# Redesigning a minibinder against a phage tail protein from Enterocloster

The target is a phage tail protein from Enterocloster, and the sequence shown may be only one domain of it.

Target sequence: MKSLILIGIDTTDVRRMMGKLDDKDQSMKKALKKAVNETAKQARKRLVDEAKKKYAVKKNRFNESIKIKNATTSKPVAYIISSGEVNELMDFKVSPARYATGEQRPDMLKGKVVKAKGMKRLQIGSLKAFITKFSNGHQSVVQRTGKGRKIKKLLSPSAPVMLGNRKRVYGIVEPYIGDDLRENLRKFVSRQLGG

The binder is a 78-residue minibinder.

Starting binder sequence: MLILLIRKKKNKKSKGKSDKEIDKELVKVAEFAMDLYIEYGDKLSPKQIAEIAQREFPDHDVATSDGNGFFFAVEEDD

Predicted structure:
């Protein structure tokens, strides 16, 4: 399952600045382009840093998931794209994290996705969750489905879902992206006005 | 600012499509939505932009918020 988060860099401030400009002022459009592009670069860092802080993913790929479409002089808007497959629970904190069989298998497997939350037991009723090892050596957390010997892999949030989470990541970072944009606009626009 | 979550609907005629082809489709939806935002963002809400994009690309889901219709083994939210 593949998803994409789209974050467009724009504020009322950018539209207000555009409303003050003459259509002929290409040097000012270049300044707006630079301000928006610098903001997008800063936003990428802020988003990744916050996602790493909040989520218990062991080997995160937030930076690798992100591409930035830079603003141009004709379209002075940048946007951030993150895409990625759904993760599995083994990519996050699991305890005990050790593969075992028979009597050595732990009685209760626990896991968490969010660092601030406590470890949660993964068994639902009689349906146990356990670590299995596939023939290629890959280990996954799986759970019985209740249909004979059938099992399913336990899934967890993708990079886009984590980066786009309003409560834990995007919503925390969004005001700072706005502050960055205002500062970059001030810096680059004042250069164009000779200031 | 605009934030949208986009994903391809399951059970599409995506048999034989590469990961790269699926990525291109997702980006195409994102660019359509961004073009709407650039031109109409002062008149259309993010939800309205998502609805228009959803109609234009019926083989994808487009959402404005946390889009939490996917259940994870360990709940993300309290």
């Amino acid at each position: 399952m593949k998803s994409l988060i789209l974050i467009g860099i724009d504020t009322t401030d950018v539209r207000r600045m555009m409303g003050k400009l003459d259509d002929k002022d290409q040097s000012m459009k270049k300044a707006l382009k630079k301000a928006v592009n610098e903001t997008a670069k800063q936003a990428r860092k802020r988003l990744v840093d916050e996602a790493k802080k909040k989520y218990a993913v062991k080997k995160n790929r937030f930076n690798e998931s992100i591409k930035i479409k830079n603003a141009t002089t004709s379209k002075p808007v940048a946007y951030i794209i993150s895409s990625g497959e759904v993760n599995e629970l083994m990519d996050f904190k699991v305890s005990p994290a050790r593969y075992a069989t028979g009597e050595q298998r732990p009685d209760m497997l626990k896991g968490k996705v969010v660092k601030a939350k406590g470890m949660k037991r993964l068994q639902i009723g009689s349906l146990k969750a356990f670590i299995t090892k596939f023939s290629n050596g890959h280990q996954s957390v799986v759970q019985r489905t209740g249909k004979g010997r059938k099992i399913k892999k336990l899934l967890s949030p993708s990079a886009p879902v984590m980066l786009g989470n309003r409560k834990r990541v995007y919503g925390i970072v969004e005001p700072y992206i706005g502050d960055d944009l205002r500062e970059n606009l001030r810096k680059f626009v004042s250069r164009q006005l000779g200031g | 600012m605009l934030i949208l979550l986009i994903r391809k609907k399951k059970n599409k005629k995506s048999k034989g499509k590469s990961d790269k082809e699926i990525d291109k489709e997702l980006v195409k939806v994102a660019e359509f939505a961004m073009d709407l935002y650039i031109e109409y963002g002062d008149k259309l809400s993010p939800k309205q932009i998502a609805e228009i994009a959803q109609r234009e690309f019926p083989d994808h889901d487009v959402a404005t918020s946390d889009g939490n219709g996917f259940f994870f083994a360990v709940e993300e939210d309290d």

The site centers on the target's first strand, Lys2 to Ile9, which is rich in leucine and isoleucine. Tyr79 and Ile81 lie beside it on another strand, and Tyr170, Glu174 and Ile177 come from a helix. Around this greasy core is a basic rim that includes Arg15, Lys75, Lys117, Arg166 and Arg168.

The binder answers with its own first strand, residues 2 to 7, paired backbone to backbone with the target strand. Its first helix, roughly residues 19 to 38, lies over Lys2, Leu4, Leu6 and Tyr79. A C-terminal loop, residues 64 to 78, reaches Leu154 to Val161 and the basic rim.

Both the structures and the verdicts below were computed, coming from a model's scoring of the interface, and nothing was measured. Each round altered the working design, meaning the best one so far.

## Round 1: Asp23→Glu + Leu26→Phe + Val27→His + Ser65→Lys

Three edits fell on the helix. Asp23 held a salt bridge with target Lys2, Leu26 packed against Lys2, Ser3 and Leu4, and Val27 only grazed Leu4. The fourth, Ser65, sat in the C-terminal loop without a lasting contact.

The set came out behind in the prediction, and the working design stayed as it was. Glu23 kept the Lys2 salt bridge and added a hydrogen bond to Ser83, Phe26 kept all three of its neighbors, and His27 reached Ile81. Lys65 still touched nothing. The contacts don't explain the loss.

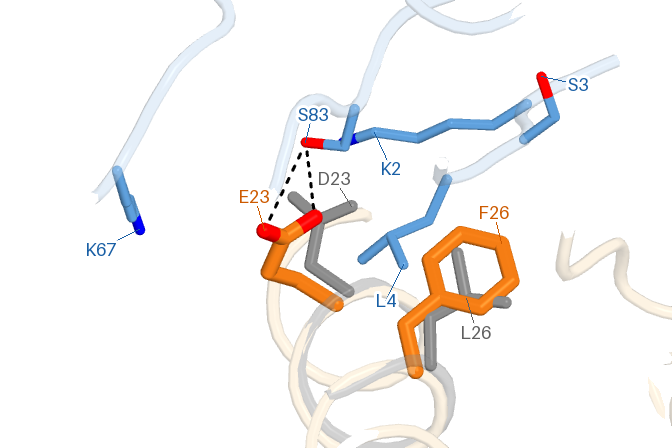
Leu26→Phe and Asp23→Glu beside target Lys2, Ser3, Leu4 and Ser83, with old side chains gray, new ones orange and target residues blue. Here and below, any dashes link polar atoms that lie close in one sampled model; the text follows the consensus of the predictions, so the two can differ.

## Round 2: Leu4→Phe + Leu26→Val + Asp42→Ala + Phe72→Tyr

Leu4, mid-strand, paired with target Leu6 through its backbone and packed on it as well. Leu26 covered Lys2, Ser3 and Leu4 from the helix. Asp42, just past the helix, had no steady partner, and Phe72 in the loop was buried against Ser156, Pro157 and Val161.

Together these edits were predicted to be strongly harmful, so they were dropped. The binder shifted on the target. Phe4 kept its backbone pairing but lost the side-chain packing, Val26 held only Leu4, and Tyr72 moved to Val86. The likely reason is lost greasy contact, though no single edit can be blamed.

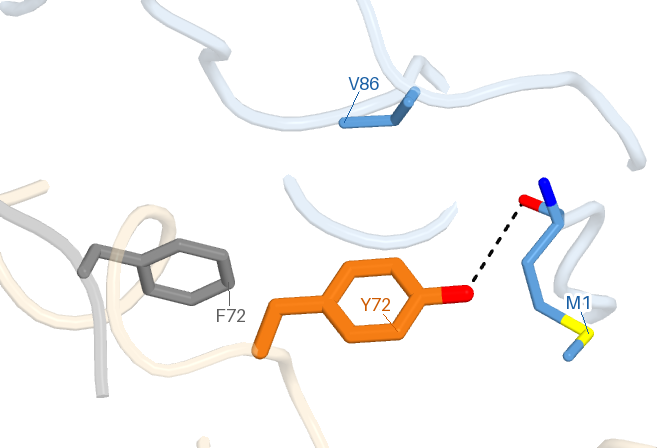
Phe72→Tyr near target Met1 and Val86, with the old binder laid onto the new pose.

## Round 3: Ala30→Tyr + Glu31→Phe + Asp42→Gln + Asp77→Glu

Ala30 packed on target Leu6 from the middle of the helix, and neighboring Glu31 made a hydrogen bond to Tyr79. Asp42 was idle. Asp77, near the C-terminus, formed a salt bridge with Arg168.

This version fell far behind in the prediction, and the working design was kept. The model found no binding arrangement it could trust, so there are no new contacts to read. One plausible reason is that Tyr30 was too large for a spot where alanine sat close to the target strand.

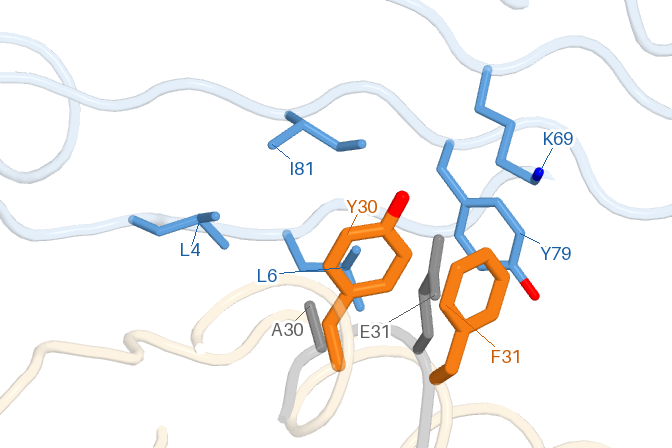
Ala30→Tyr and Glu31→Phe beside target Leu4, Leu6, Tyr79 and Ile81.

## Round 4: Phe70→Leu + Glu76→Trp

Both edits were in the C-terminal loop. Phe70 packed on target Met1. Glu76 made a hydrogen bond to Tyr55, packed on Tyr55 and Pro157, and used its backbone to bond with Arg168.

The pair was predicted to be harmless, neither gaining nor losing noticeably, and was not carried forward. Leu70 let go of Met1, while Trp76 settled against Leu89, Val113 and Leu122 as the binder shifted. Asp78 picked up a salt bridge with Arg168. New greasy contacts probably offset the polar ones given up.

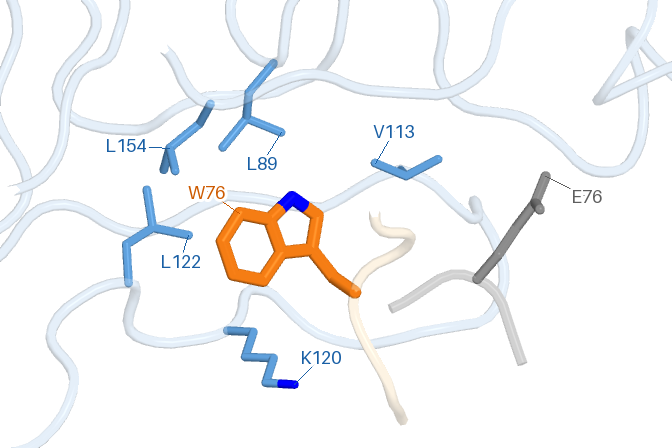
Glu76→Trp near target Leu89, Val113 and Leu122, with the old binder laid onto the new pose.

## Round 5: Leu2→Ile + Leu4→Thr + Leu5→Phe + Asp78→Gln

Three of these edits were in the pairing strand. Leu2 bonded through its backbone to target Gly8, Leu4 paired with and packed on Leu6, and Leu5 packed on Ile5. Asp78, at the very end of the chain, brushed Lys117.

The prediction put this set far behind, and the working design stood. Backbone pairing survived at both Ile2 and Thr4, and Phe5 even spread over Ser3, Ile5, Pro160 and Val161. Thr4, however, no longer packed on Leu6, and Met34 lost Gly8. A polar side chain among leucines may have cost more than Phe5 gained, but the edits were never separated.

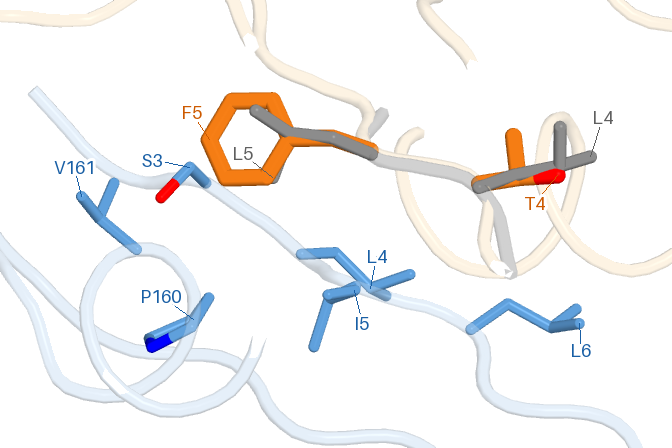
Leu5→Phe and Leu4→Thr against target Ile5, Leu6, Pro160 and Val161.

## Round 6: Arg7→Pro + Asp35→Arg + Ser65→Arg + Phe70→Gln

Arg7, at the end of the strand, packed on target Ser3. Asp35 on the helix made a salt bridge with Lys75, Ser65 had no steady contact, and Phe70 packed on Met1.

This combination was predicted to be badly harmful and was set aside. Again the model gave no trustworthy arrangement. Arg35 would have put a positive charge where an acid had faced Lys75, which is a likely contributor, but any of the four could have mattered.

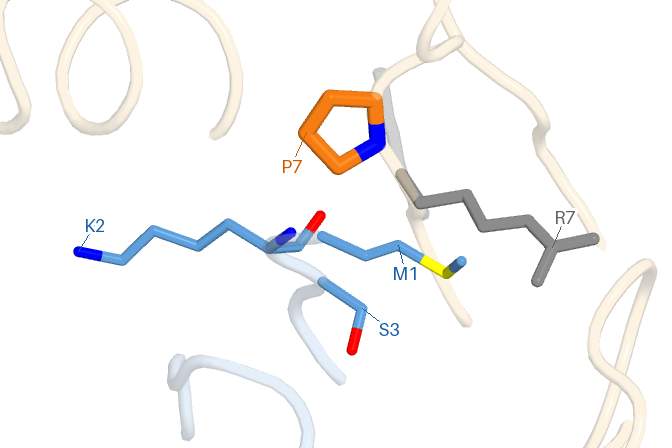
Arg7→Pro near target Met1, Lys2 and Ser3, with the variant laid onto the earlier design's pose.

## Round 7: Arg7→Met + Asp66→Glu

Here Arg7 was again the residue resting on target Ser3. Asp66, in the loop, made only a slight contact with Arg166.

The result was level with the working design in the prediction, which therefore did not change. Met7 still packed on Ser3, and Glu66 now lay against Arg166. Met34 and Tyr37 gained Val77, and Phe72 gained Leu155. Since the strand contact at residue 7 survived without a charge, the arginine's charge was probably not essential there.

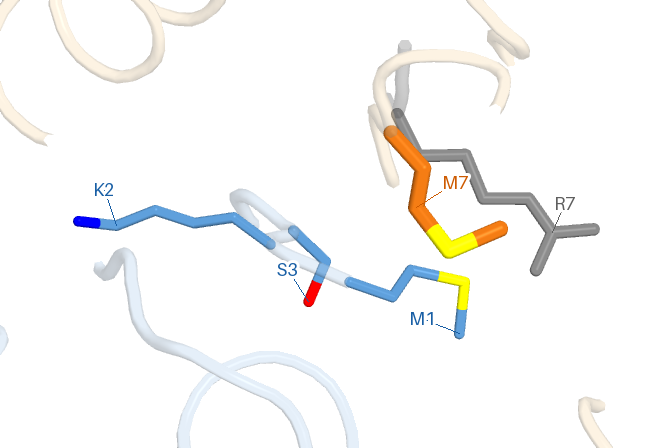
Arg7→Met near target Met1, Lys2 and Ser3.

## Round 8: Asp66→Glu + Phe72→Val

Asp66→Glu returned, this time with a change at Phe72, the loop aromatic packed on target Ser156, Pro157 and Val161.

Predicted binding was about the same, and nothing was carried forward. Val72 kept only a light touch on Leu155, and Glu66 hardly met Arg166. Meanwhile Glu76 formed a salt bridge with Arg168, and Asp77 one with Lys117. Those new charge pairs may have made up for the lost packing.

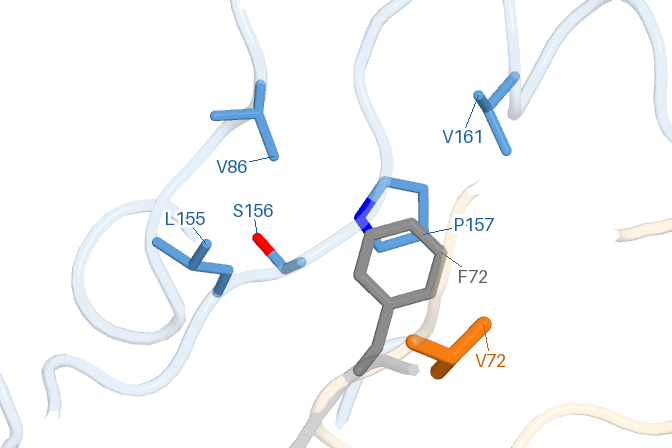
Phe72→Val near target Leu155, Ser156, Pro157 and Val161.

## Round 9: Leu5→Val + Arg7→Ser

Both edits were on the strand face where Leu5 packed on target Ile5 and Arg7 on Ser3.

The pair came out behind in the prediction, and the working design was retained. Val5 and Ser7 kept those same partners, and Ile38 even gained a backbone hydrogen bond to Arg15. A list of contacts doesn't show the loss. Both new side chains are smaller, so they may simply have covered less of the target.

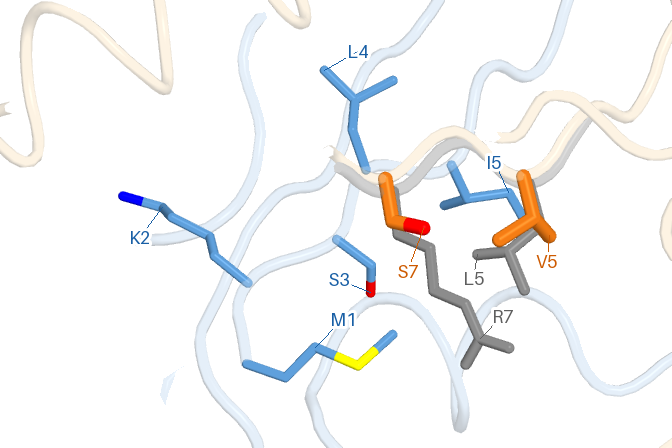
Leu5→Val and Arg7→Ser beside target Ser3 and Ile5.

## Round 10: Tyr37→His + Ile38→Glu

These neighbors sit at the end of the first helix. Tyr37 skimmed target Asp10 and Arg15, and Ile38 packed on Val77.

The two edits together were predicted to be helpful by a clear margin, and both entered the working design. His37 packed on Val77 and Tyr79 and made a hydrogen bond to Tyr79. Glu38 formed salt bridges with Lys69 and Lys75. The Asp35 salt bridge with Lys75 disappeared, as did Ala30's packing on Leu6. An acid facing two lysines is the likely attraction, though the share owed to each edit is unknown.

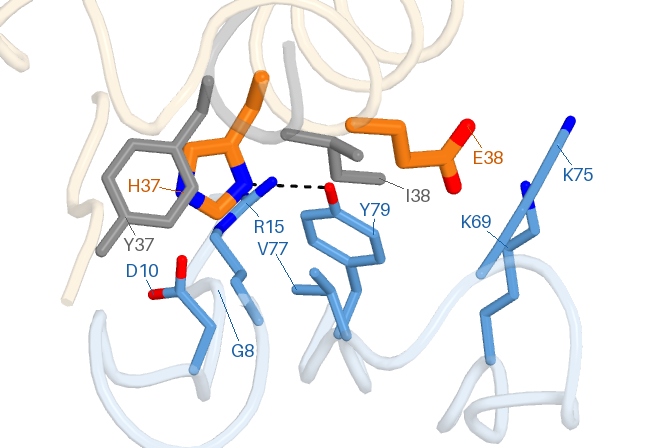
Tyr37→His and Ile38→Glu among target Arg15, Lys69, Lys75, Val77 and Tyr79.

## Round 11: Leu2→Ser + Leu5→Arg + Leu26→Thr + Ser65→Tyr

In the updated design, Leu2 packed on target Leu6 and paired with Gly8, Leu5 packed on Ile5 and Val161, and Leu26 still covered Lys2, Ser3 and Leu4. Ser65 lightly touched Arg166.

The outcome was far behind in the prediction, and the edits were discarded. Ser2 lost its pairing and nearly all its packing, Arg5 kept only Ile5, and Thr26 only Leu4. Tyr65 did gain Ile5 and Gly164, plus a hydrogen bond to the backbone of Val161. Three greasy side chains had become polar or charged at a greasy surface, which probably outweighed that gain.

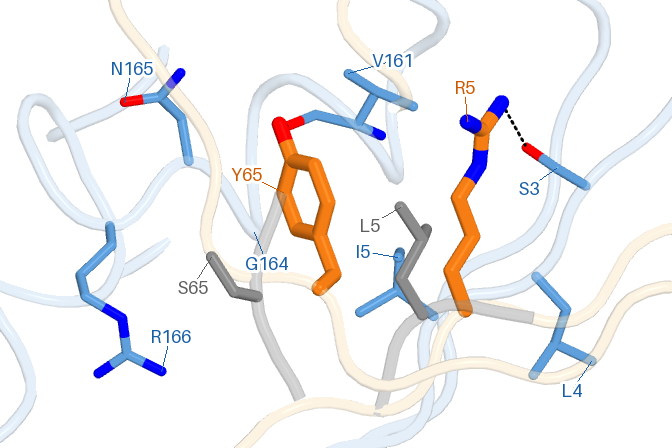
Leu5→Arg and Ser65→Tyr near target Ile5, Val161, Gly164 and Arg166.

## Round 12: Thr64→Ser + Val74→Ser

Thr64 made a backbone hydrogen bond to target Arg166, and Val74 packed on Leu89, both from the C-terminal loop.

The prediction barely moved, and the working design remained in place. Both serines ended without steady contacts, and His37 lost Val77. In exchange, Leu5 gained Pro160 and Ser65 gained Tyr170. These small trades may have balanced out.

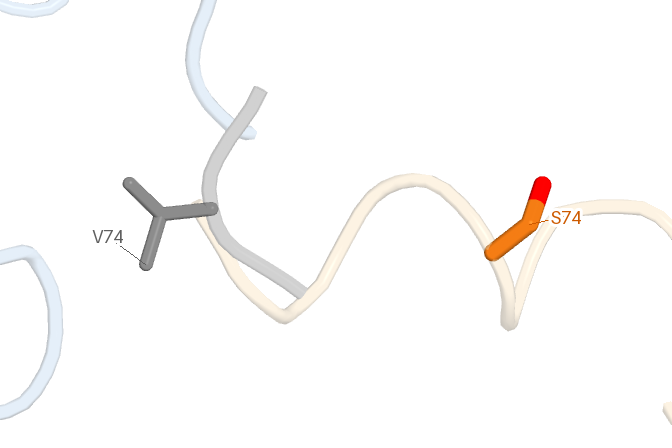
Val74→Ser, with the old binder laid onto the new pose and no target residue close enough to be drawn.

## Round 13: Leu2→Phe + Asp19→Glu + Gly41→Asn + Asp42→Ile

Leu2 packed on target Leu6 and paired with Gly8. Asp19, at the start of the helix, sat close to Glu85, a like charge. Gly41 and Asp42 both brushed Arg15.

This set was predicted to be harmful, and it went no further. Phe2 kept the pairing and widened its packing to Gly8 and Tyr79, and Asn41 made a hydrogen bond to Arg15. Glu19 still faced Glu85, Leu4 lost Leu6, and Glu38 lost its salt bridge with Lys69. The larger Phe2 may have disturbed its neighbors, but four edits came together.

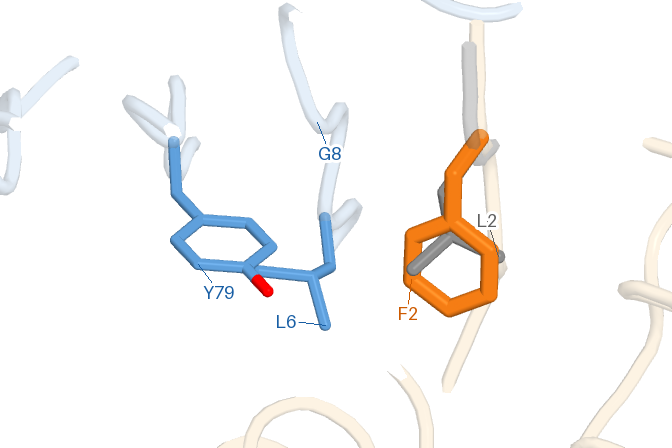
Leu2→Phe beside target Leu6, Gly8 and Tyr79.

## Round 14: Leu4→Glu + Ile22→Leu + Asp42→Glu + Asp77→Arg

Leu4 was paired with and packed on target Leu6. Ile22 and Asp42 lightly touched Lys2 and Arg15, and Asp77 held its salt bridge with Arg168.

The combination landed far behind in the prediction, leaving the working design unchanged. The binder shifted, and Glu4 paired its charge with Arg166 instead of staying on Leu6. Arg77 lost Arg168, and Phe72 and Ala73 lost their packing on Leu155 and Leu154. A charge in the middle of the greasy strand is a likely cause, and like charges at residue 77 may have added to it.

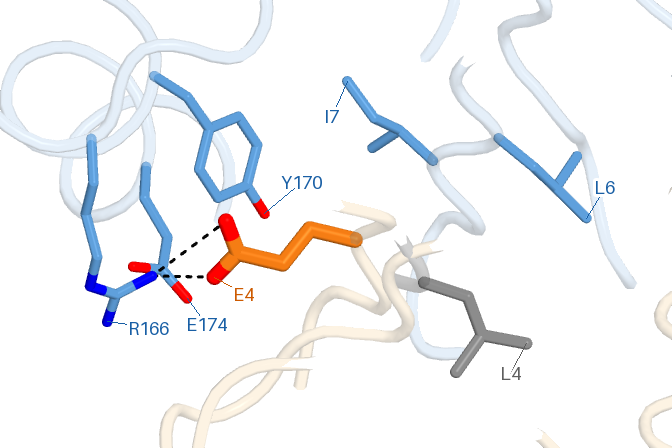
Leu4→Glu near target Leu6, Arg166 and Tyr170, with the old binder laid onto the new pose.

## Round 15: Ile6→Met + Leu26→Phe + Gly41→Pro + Phe72→Tyr

Ile6 paired with and packed on target Leu4, while Leu26 covered Lys2, Ser3 and Leu4. Gly41 grazed Arg15, and Phe72 packed on Leu155, Ser156, Pro157 and Val161.

Predicted binding was worse, and none of the four was adopted. Met6 held its pairing and added Leu6, and Pro41 packed on Arg15. Phe26, though, lost Ser3, Tyr72 lost Leu155 and Val161, and Met1 came away from Tyr170. Tyrosine's polar hydroxyl may suit that greasy patch poorly, but this is only one candidate among four edits.

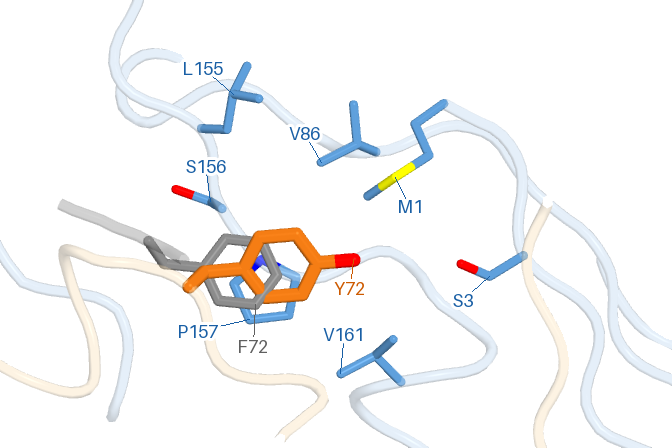
Phe72→Tyr near target Leu155, Ser156, Pro157 and Val161.

## Round 16: Asp19→Lys + Val74→Asp

Asp19 was still close to target Glu85, and Val74 was packed on Leu89.

The two edits were predicted to be neutral, so the working design carried on unaltered. Lys19 barely met Glu85, and Asp74 had no steady contact. Leu2 lost Leu6, and His37 lost Val77 and its backbone bond to Arg15. Relief of the like-charge clash at residue 19 may have been canceled by those losses.

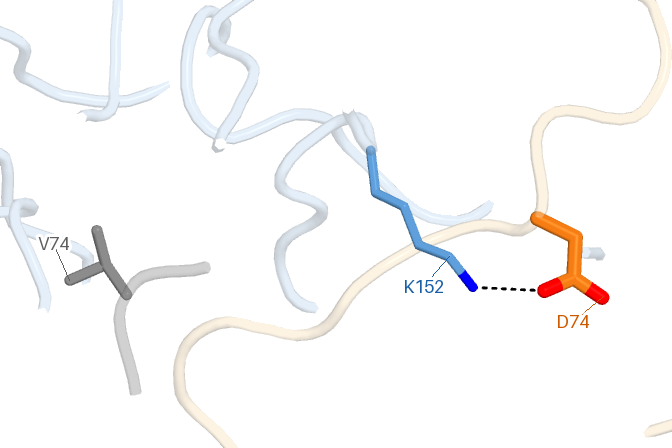
Val74→Asp near target Lys152, with the old binder laid onto the new pose.

## Round 17: Asp19→Ser + Ser65→Glu + Asn68→Tyr + Ala73→Asn

Asp19 faced target Glu85, and Ser65 touched Arg166 lightly. Asn68 had no steady contact. Ala73 packed on Leu154 and paired through its backbone with Leu155.

The group came out plainly ahead in the prediction, and all four edits joined the working design. Ser19 made a hydrogen bond to Lys2, and Glu65 a salt bridge with Arg166. Tyr68 still touched nothing, and Asn73 exchanged its old contacts for packing on Ile124. The better charge match at residues 19 and 65 is the likeliest reason, although the four were not tested apart.

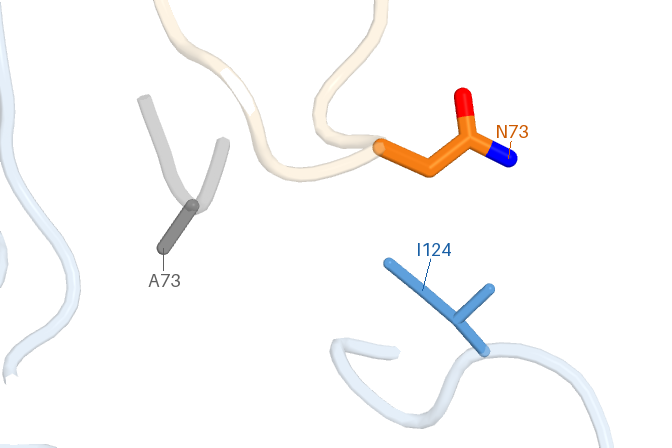
Ala73→Asn near target Ile124, with the old binder laid onto the new pose.

## Round 18: Leu2→Ala + Glu75→Met

Leu2 was packed on target Leu6 and paired with Gly8. Glu75, in the C-terminal loop, made a salt bridge with Lys117 and packed on Lys120.

The pair was predicted to be severely harmful and was rejected. Ala2 kept the backbone pairing but no longer packed on Leu6, and Met75 turned to Val113. His37 lost Gly8. The design had given up both a greasy contact and a charge pair, and either could account for the drop.

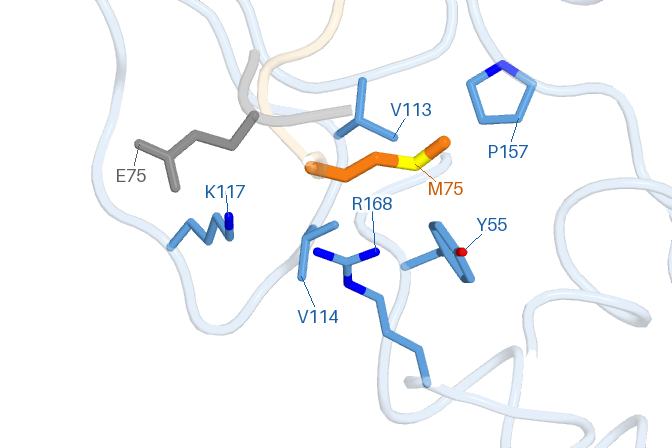
Glu75→Met near target Val113 and Lys117, with the old binder laid onto the new pose.

## The best design

The design standing after round 17 was the overall best, predicted to be far ahead of the start. It carries Asp19→Ser, Tyr37→His, Ile38→Glu, Ser65→Glu, Asn68→Tyr and Ala73→Asn.

Final binder sequence: MLILLIRKKKNKKSKGKSSKEIDKELVKVAEFAMDLHEEYGDKLSPKQIAEIAQREFPDHDVATEDGYGFFFNVEEDD

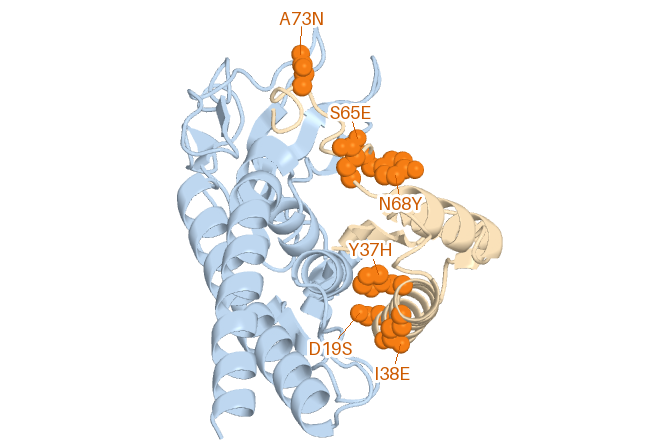
The whole final complex, with the target pale blue, the binder pale orange and the side chains that differ from the start shown as orange spheres.

## What this target wants from a binder

The predictions favor a greasy strand laid along target residues Lys2 to Gly8. Binder residues 2, 4, 5 and 6 carry it, and the leucines and isoleucine already there were never bettered. Every set that changed one of them fell behind, whether the newcomer was polar, charged, smaller or larger, though always alongside other edits. Backbone pairing alone did not rescue them. Residue 7 looks more forgiving, since methionine was tolerated.

On the helix, Leu26 also seems best kept. Asp23 is worth retaining for its salt bridge with target Lys2, and Ala30 and Glu31 are risky places for large aromatics. At the helix end, His37 and Glu38 are favored as a pair, meeting Asp10, Lys75 and Tyr79.

The basic rim calls for acids. Glu65 opposite Arg166 and Glu75 opposite Lys117 fit that pattern, whereas sets placing lysine or arginine at residue 65, or arginine at 35 or 77, all lost. At residue 19, near Glu85 and Lys2, serine was in a winning set and lysine in a neutral one, while glutamate was in a losing one.

The loop has more freedom. Residue 74 accepted serine and aspartate, and residue 72 accepted valine, whereas both sets with tyrosine at 72 lost. Above all, the predictions advise against polar or charged side chains in the central strand and added positive charge facing the rim. Where edits traveled together, these remain leads to test one at a time.